The target is a two-component system response regulator from the DPANN group.

Target sequence: MHSKIMIVDDEEDTVGLIKTLLKKEGYDVVTASSASECLKRLKEDGIDLILLDILMPEMSGRDLCIKLRKSREPYRGKIIYLSVIELLEYRKKYGKEELQKLNISDYITKPFDNRDLIRRVNAILA

Starting nanobody sequence: EVQLLESGGGEVQPGGSLRLSCAASGFTVSDYSMHWYRQAPGKQREWVSTILAPGHKKYASSVKGRFTISRDNAKNTLYLQMSSLRAEDTAVYYCAKGDIFFLSPEHMDYWGQGTLVTVKP

This is the structural model for those sequences.
Amino acid sequence: MHSKIMIVDDEEDTVGLIKTLLKKEGYDVVTASSASECLKRLKEDGIDLILLDILMPEMSGRDLCIKLRKSREPYRGKIIYLSVIELLEYRKKYGKEELQKLNISDYITKPFDNRDLIRRVNAILA
Amino acid sequence: EVQLLESGGGEVQPGGSLRLSCAASGFTVSDYSMHWYRQAPGKQREWVSTILAPGHKKYASSVKGRFTISRDNAKNTLYLQMSSLRAEDTAVYYCAKGDIFFLSPEHMDYWGQGTLVTVKP
């Protein structure tokens, strides 16, 4: 049984890279290029972790996260933000405790080191 | 007072190139996230490209590899270099000033008046 990870990001090259890295580690990987596609795919079985971009067209990843956590049937799995937006900028906008309130397991800034990404994903899913 | 003035639109043949400019006044372009949007007749305004204040660039999938966003801090001007233009790129192009967290049009603080790009068949 392999943990299943969803990558939610509108950047095809970034999605392709991360998918390749995670499949090499033995994870099952699904992808969504938008908030709408993410919501559709969550009706599939067992997403253990969402890697979630913040800066996306139509609906931001943060707005999607709020929707996921506060719906009538909330997503209870892990969420890691993976974004070009620096953590300091995020905290200035939303406050220091907002990530904890949304149960965000980690905040990874793009560009990222491939081995560091894998290590941090493994740490959350271990 | 914030103003954004687009220019550089015109008619081109398919495969051609144009450079759009957006002259900004009332603020410093490099301190903010700056965006290009476009609106074809009968369609909603859609995001094209963004340059964040630190300099990170982002593109809609439909234009990636063909369009380049840039800025000239000395001229306080945002640019969009368009190449390999296609009929579907025909639209009024707008520059916009907004914060770094959103790409949707309803979150933009200020808009320019637009410049028309027509790619003739």
């Amino acid at each position: 049984m392999h943990s299943k990870i969803m990558i939610v990001d509108d950047e095809e090259d970034t999605v392709g890279l991360i998918k390749t890295l995670l499949k090499k580690e033995g994870y099952d990987v699904v992808t969504a290029s938008s908030a709408s596609e993410c919501l559709k795919r969550l009706k599939e079985d067992g997403i253990d972790l969402i890697l979630l971009d913040i800066l996306m067209p139509e609906m931001s990843g943060r707005d999607l996260c709020i929707k996921l956590r506060k719906s009538r049937e909330p997503y209870r799995g892990k969420i890691i933000y993976l974004s070009v937006i620096e953590l300091l900028e995020y905290r200035k906008k939303y406050g220091k405790e907002e990530l904890q309130k949304l149960n965000i397991s980690d905040y990874i800034t793009k560009p990222f080191d491939n081995r560091d990404l894998i290590r941090r994903v493994n740490a959350i899913l271990a | 007072e914030v103003q954004l003035l687009e220019s550089g639109g015109g008619e081109v043949q398919p495969g051609g190139s144009l450079r759009l400019s957006c002259a900004a006044s009332g603020f410093t372009v490099s301190d903010y996230s700056m965006h290009w949007y476009r609106q074809a007749p009968g369609k909603q305004r859609e995001w094209v490209s963004t340059i964040l204040a630190p300099g990170h660039k982002k593109y809609a999938s439909s234009v990636k590899g063909r369009f380049t966003i840039s800025r000239d801090n000395a001229k306080n001007t945002l640019y969009l270099q368009m190449s390999s233009l296609r009929a579907e790129d025909t639209a009024v192009y707008y520059c916009a000033k907004g914060d770094i967290f959103f790409l949707s049009p309803e979150h933009m603080d200020y808009w320019g008046q637009g410049t028309l790009v027509t790619v003739k068949p």

All structures and verdicts here come from computed predictions, not from measured affinities.

The first variant changes F to Y at position 102 of the nanobody, in CDR3 (numbering is sequential along each chain). The phenylalanine rests against target S60. What this mutation does to predicted binding is strengthen it, and the variant becomes the incumbent, the design on which further mutations are made. The tyrosine keeps the S60 contact and adds a hydrogen bond to target Y94, although binder K64 loses its salt bridge to target D13. The hydroxyl probably helps by giving the same ring a way to engage polar neighbours.

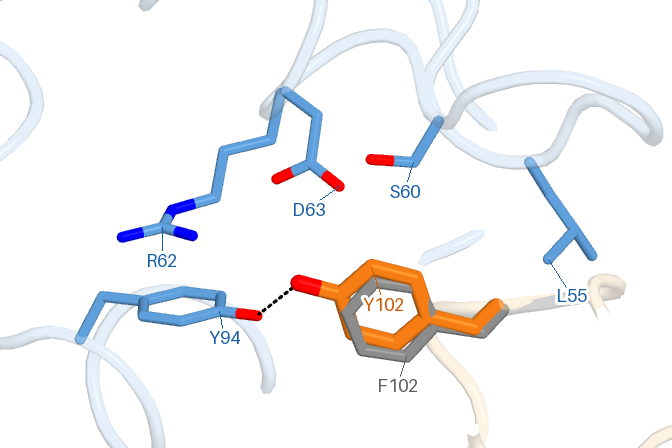
F to Y at position 102, with the old side chain in gray, the new one in orange and target residues, including S60, D63 and Y94, in blue. Here and below, any dashes link polar atoms that lie close in one sampled model; the description keeps to bonds found in a majority of the models.

Next comes I to P at position 100 in CDR3, where the isoleucine lies against target E89. Versus the incumbent, this variant is predicted to bind better, and the proline is carried forward. It only grazes target L55 and I85, so direct contacts do not explain the gain. Proline restricts the backbone and may hold the loop in a shape that suits the target.

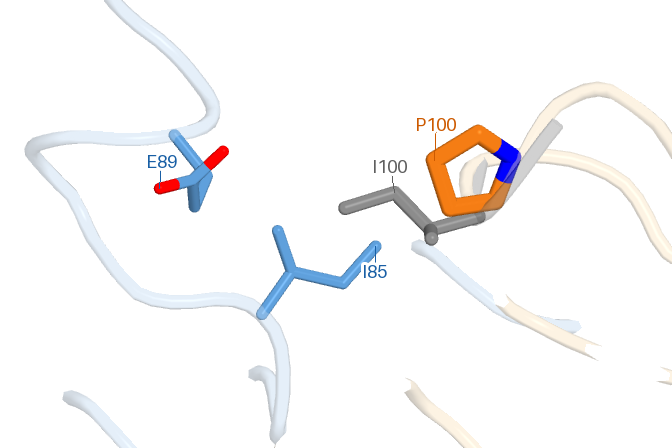
I to P at position 100, beside target I85 and E89.

One variant pairs H to I at position 56, in CDR2, with Y to W at position 102. The histidine touches target V84, while in the incumbent's model the tyrosine contacts target S60 and D63 and hydrogen bonds to the latter. If both mutations are introduced, the computed verdict for binding is severe impairment, and neither is kept. The isoleucine still meets V84. The tryptophan retains the D63 bond but leaves S60 for target K93. Its larger ring may fit poorly, though either mutation could be responsible.

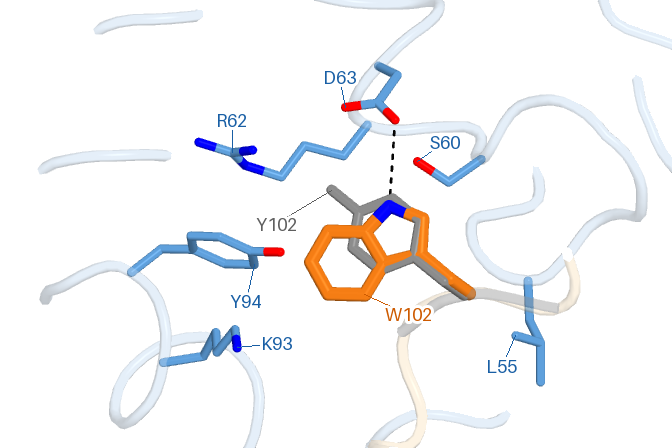
Y to W at position 102, among target S60, R62, D63, K93 and Y94.

Another combines H to Y at position 56 with S to Q at position 104, in CDR3. The histidine sits on target V84, and the serine only brushes target E58. What the pair does to modelled binding is improve it, and both mutations join the incumbent. The tyrosine stays on V84, and the glutamine hydrogen bonds to the backbone of target M56 and P57. Binder D99 also gains a hydrogen bond to target Y94, and binder F101 picks up target I54 and E89. The reach of the glutamine amide is a plausible cause, but its effect is not isolated.

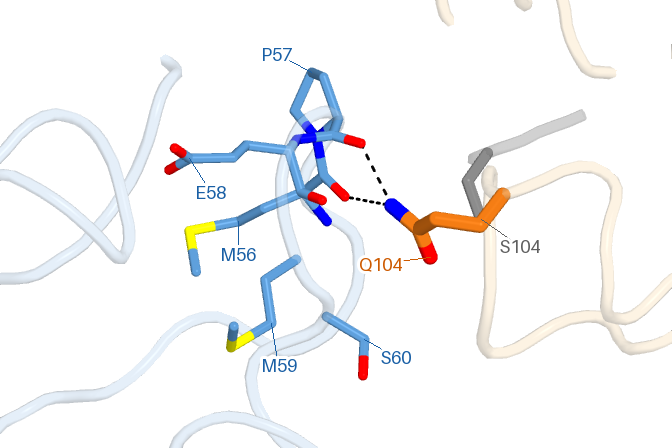
S to Q at position 104, along the target loop from M56 to S60.

V to I at position 29, in CDR1, is tried with L to I at position 52, in CDR2. The valine has no lasting contact with the target, and the leucine touches target L55. Versus the incumbent, this variant is expected to bind about equally well, and it is not adopted. Position 29 remains off the interface, while binder I52 touches target L55 and V84. Binder D99 and F101 both lose contact with target K93. The swaps preserve hydrophobic character, which may be why they are tolerated.

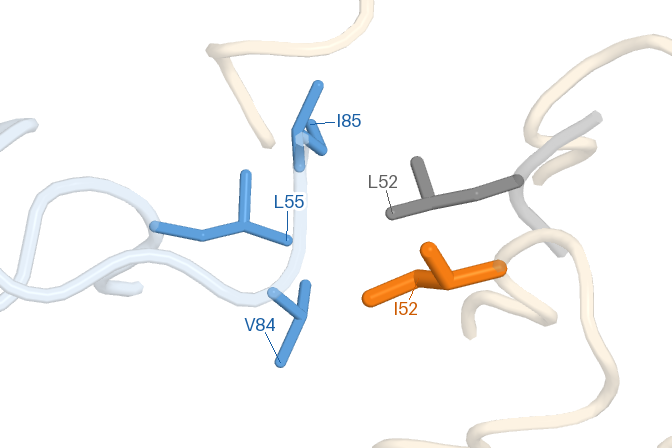
L to I at position 52, near target L55, V84 and I85.

P to I at position 100 restores the starting residue in place of a proline that skims target L55 and I85. If this mutation is made, the predicted verdict is weaker binding, so the proline stays. The isoleucine packs against target I85 and E89, and binder Y102 gains a hydrogen bond to target Y94. However, binder D99 loses its own bond to Y94, and binder F101 loses target I54 and E89. More packing at position 100 seems to come at its neighbours' expense.

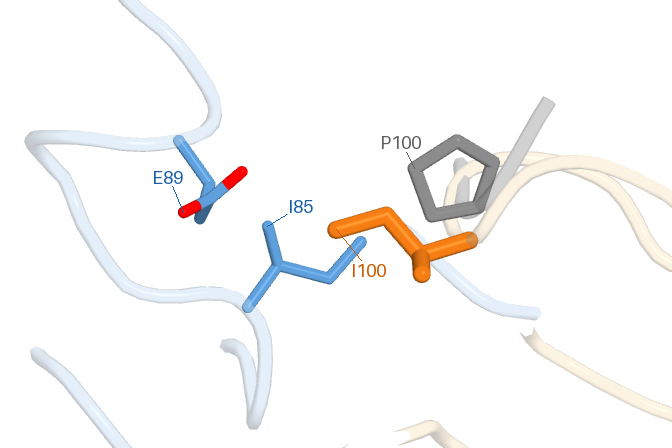
P to I at position 100, with target I85 and E89.

Y to R at position 56 is combined with L to V at position 103, in CDR3. The tyrosine contacts target V84, and the leucine spans target L55, M56 and P57. What these mutations do to predicted binding is weaken it greatly, and the incumbent stands. The arginine touches target V84 and T109, forms a salt bridge with target E86 and hydrogen bonds to the backbone of target K110. The shorter valine misses M56. Among other shifts, binder L52 moves from target L55 to V84, and binder K58 switches a salt bridge from target E11 to D53. The new polar contacts may not repay the disturbed hydrophobic packing, but the two mutations cannot be judged separately.

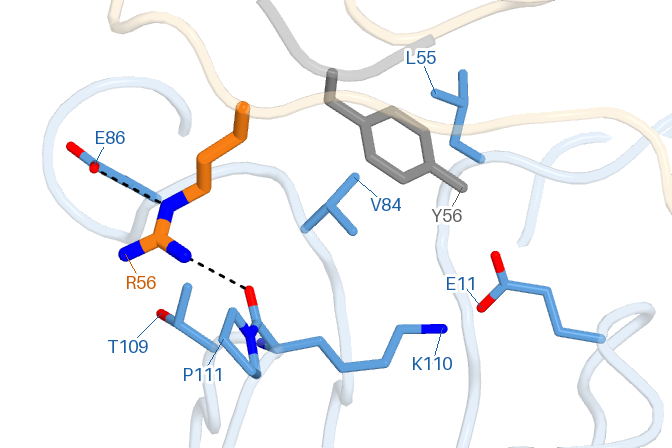
Y to R at position 56, with target residues including V84, E86, T109 and K110.

Q to P at position 104 replaces the glutamine that bonds to the backbone of target M56 and P57. Versus the incumbent, the variant binds worse in the prediction and is set aside. The proline leans on P57 but makes neither hydrogen bond. Since proline has no donor to offer, this suggests that those bonds matter, though a stiffer backbone could also contribute.

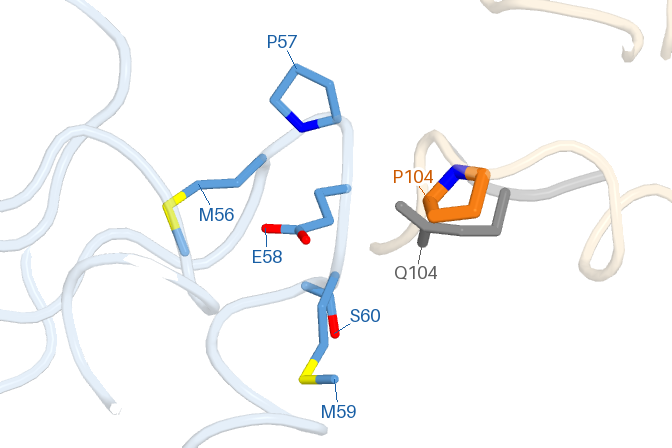
Q to P at position 104, beside target M56, P57 and E58.

P to F at position 100 puts an aromatic ring where the proline lightly touches target L55 and I85. If it is introduced, the modelled verdict for binding is impairment, and the incumbent is unchanged. The phenylalanine lies against target I85 and E89. As with isoleucine, target Y94 bonds to binder Y102 instead of D99, and binder F101 loses target I54. Y102 also gives up a hydrogen bond to target R62. Removing the proline again appears to unsettle the surrounding loop.

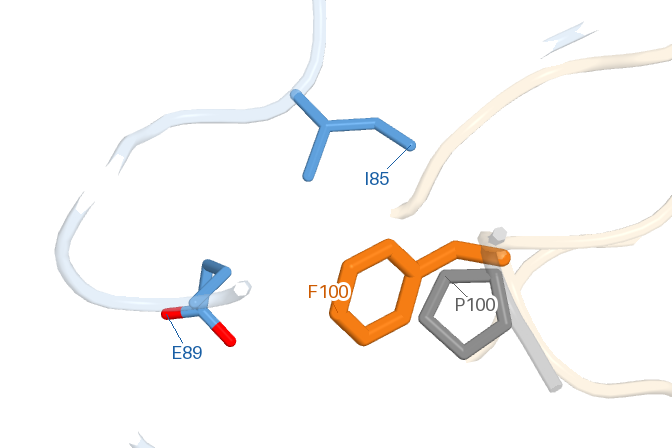
P to F at position 100, next to target I85 and E89.

P to R at position 100 exchanges the same light contact with target L55 and I85 for a long, positively charged side chain. What this does to computed binding is weaken it, and the arginine is not kept. It forms a salt bridge with target E89, but the neighbouring binder residues gain and lose the same contacts as with phenylalanine. Pairing charges apparently does not make up for the loop shape that proline supports.

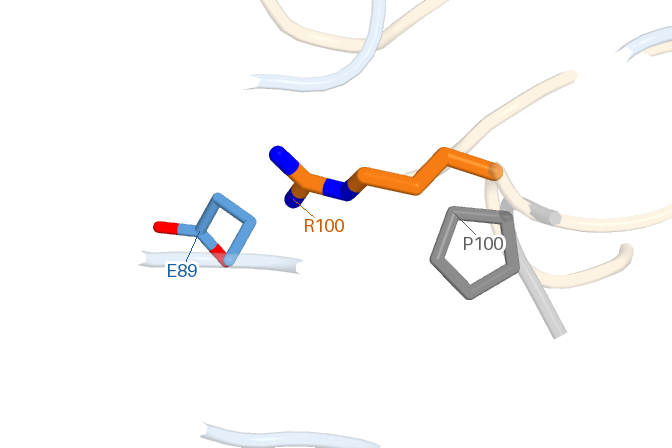
P to R at position 100, with target E89.

P to S at position 54, in CDR2, comes together with F to L at position 101, in CDR3. This proline makes no consistent target contact, while the phenylalanine touches target I54, I85, E89, Y90, K93 and Y94. Versus the incumbent, the variant is predicted to bind better, and it takes over. The serine also stays clear of the target. The leucine keeps I54, I85, Y90 and Y94 and drops the charged E89 and K93. Binder P100 now meets E89, and binder D99 loses its salt bridge to K93. Leucine may fit this hydrophobic patch more neatly, or serine may relax CDR2; no variant separates the two.

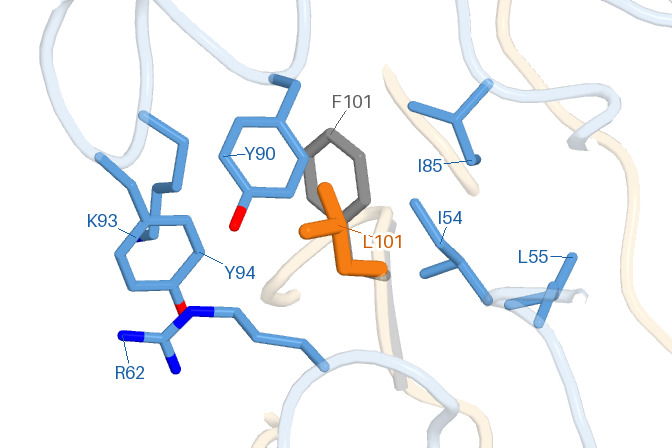
F to L at position 101, among target I54, I85, Y90, K93 and Y94.

P to K at position 100 replaces a proline that now rests on target E89. If the lysine is introduced, the expected verdict for binding is a large impairment, so the proline remains. The lysine only brushes target L55, I85 and E89 and forms no salt bridge. Binder D99 regains its salt bridge to target K93 but loses its packing there and its bond to target Y94, and binder L52 loses target I85. A flexible residue probably gives up the backbone restraint with little in return.

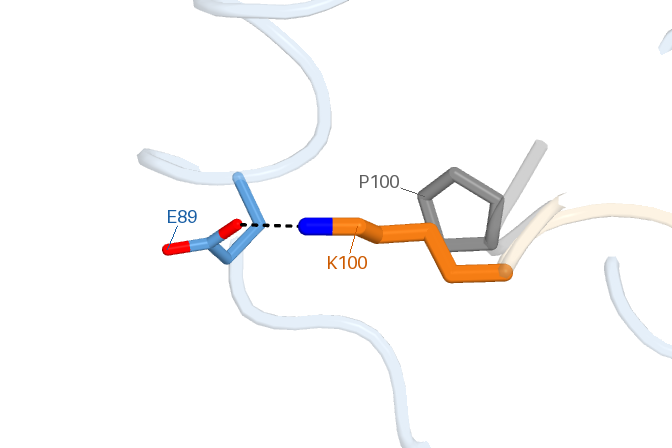
P to K at position 100, near target E89.

Y to I at position 102 is paired with L to F at position 103. The tyrosine touches target S60 and D63 and hydrogen bonds to target R62 and D63, while the leucine covers target L55, M56 and P57. What the pair does to predicted binding is weaken it sharply, and both are dropped. The nanobody cannot be placed reliably on the target, so there are no new contacts to interpret. Isoleucine lacks the tyrosine's hydroxyl and phenylalanine may crowd the target loop, but both explanations are conjecture.

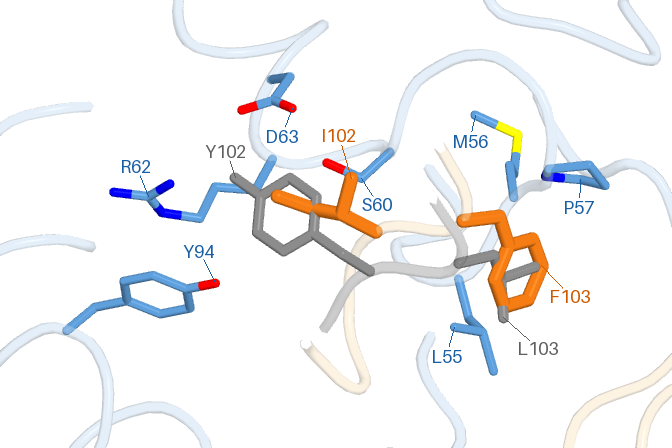
Y to I at position 102 and L to F at position 103, with target L55, M56, P57, S60, R62 and D63.

Y to F at position 56 is made alongside Q to Y at position 104. The original tyrosine contacts target V84, and the glutamine touches target E58 while bonding to the backbone of target M56 and P57. Versus the incumbent, this variant is modelled to bind worse and is not carried forward. The phenylalanine keeps V84. Binder Y104 lies on target E58 and M59 and bonds to target D63, while binder L101 trades target I85 for R62. The backbone bonds disappear, as they do with proline at 104, which is a likely cost, although the missing hydroxyl at 56 may also count.

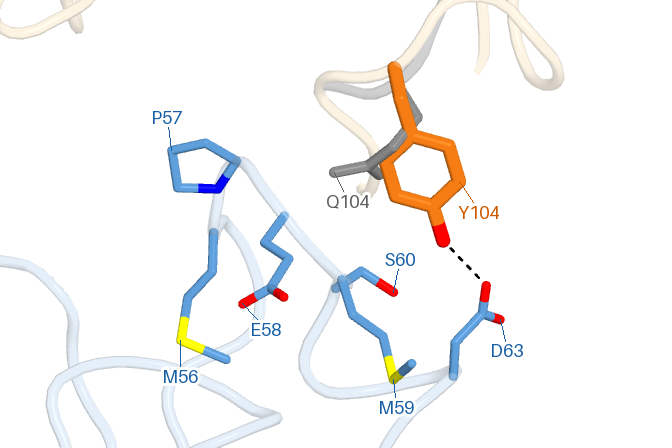
Q to Y at position 104, beside target M56, P57, E58, M59 and D63.

P to I at position 100 is also tried in the incumbent carrying S54 and L101, where the proline contacts target E89. If it is introduced here, the predicted verdict for binding is impairment, and the proline is retained. The isoleucine touches E89 too, but binder L52 loses target I85, and binder D99 exchanges packing on target K93 for a salt bridge. Proline is thus preferred beside either F101 or L101, consistent with a role in shaping the backbone.

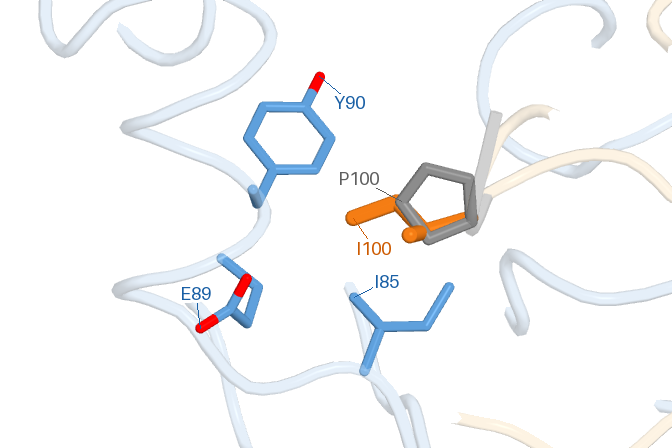
P to I at position 100, with target I85, E89 and Y90.

The best design overall differs from the start in carrying S54, Y56, P100, L101, Y102 and Q104. It is predicted to bind far better than the starting nanobody, and its interface is modelled with confidence.

Final sequence: EVQLLESGGGEVQPGGSLRLSCAASGFTVSDYSMHWYRQAPGKQREWVSTILASGYKKYASSVKGRFTISRDNAKNTLYLQMSSLRAEDTAVYYCAKGDPLYLQPEHMDYWGQGTLVTVKP

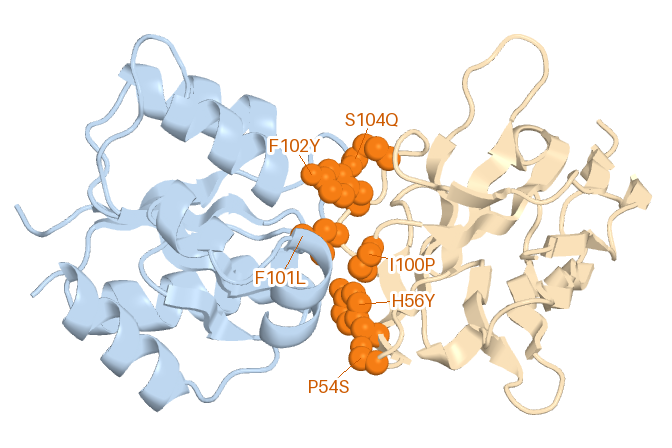
The whole final complex, with the target in pale blue, the nanobody in pale orange and the side chains that differ from the start as orange spheres.

Against this target, the predictions favor an interface carried mainly by CDR3. The best-supported preference is proline at binder position 100, which outranks isoleucine, phenylalanine, arginine and lysine despite making little contact. Position 101 suits a hydrophobic side chain against target I54, I85, Y90 and Y94, with leucine favored in combination with serine at 54. Position 102 favors tyrosine, a ring with a polar tip, near target S60, R62 and D63. Leucine at 103 covers target L55, M56 and P57, and glutamine at 104 hydrogen bonds to that loop's backbone.

Around this core, the favored design places aliphatic L52 and aromatic Y56 against target V84. Binder W47 rests on target P57, binder K58 pairs with target D10 and E11, binder K64 with E11, and binder D99 bonds to target Y94, although no variant tests those four binder positions. The predictions argue against trading the proline at 100 for extra packing or positive charge, and against giving up the backbone hydrogen bonds at 104. They also disfavor tryptophan or isoleucine at 102 and valine or phenylalanine at 103, with the caution that each appears only alongside a second mutation.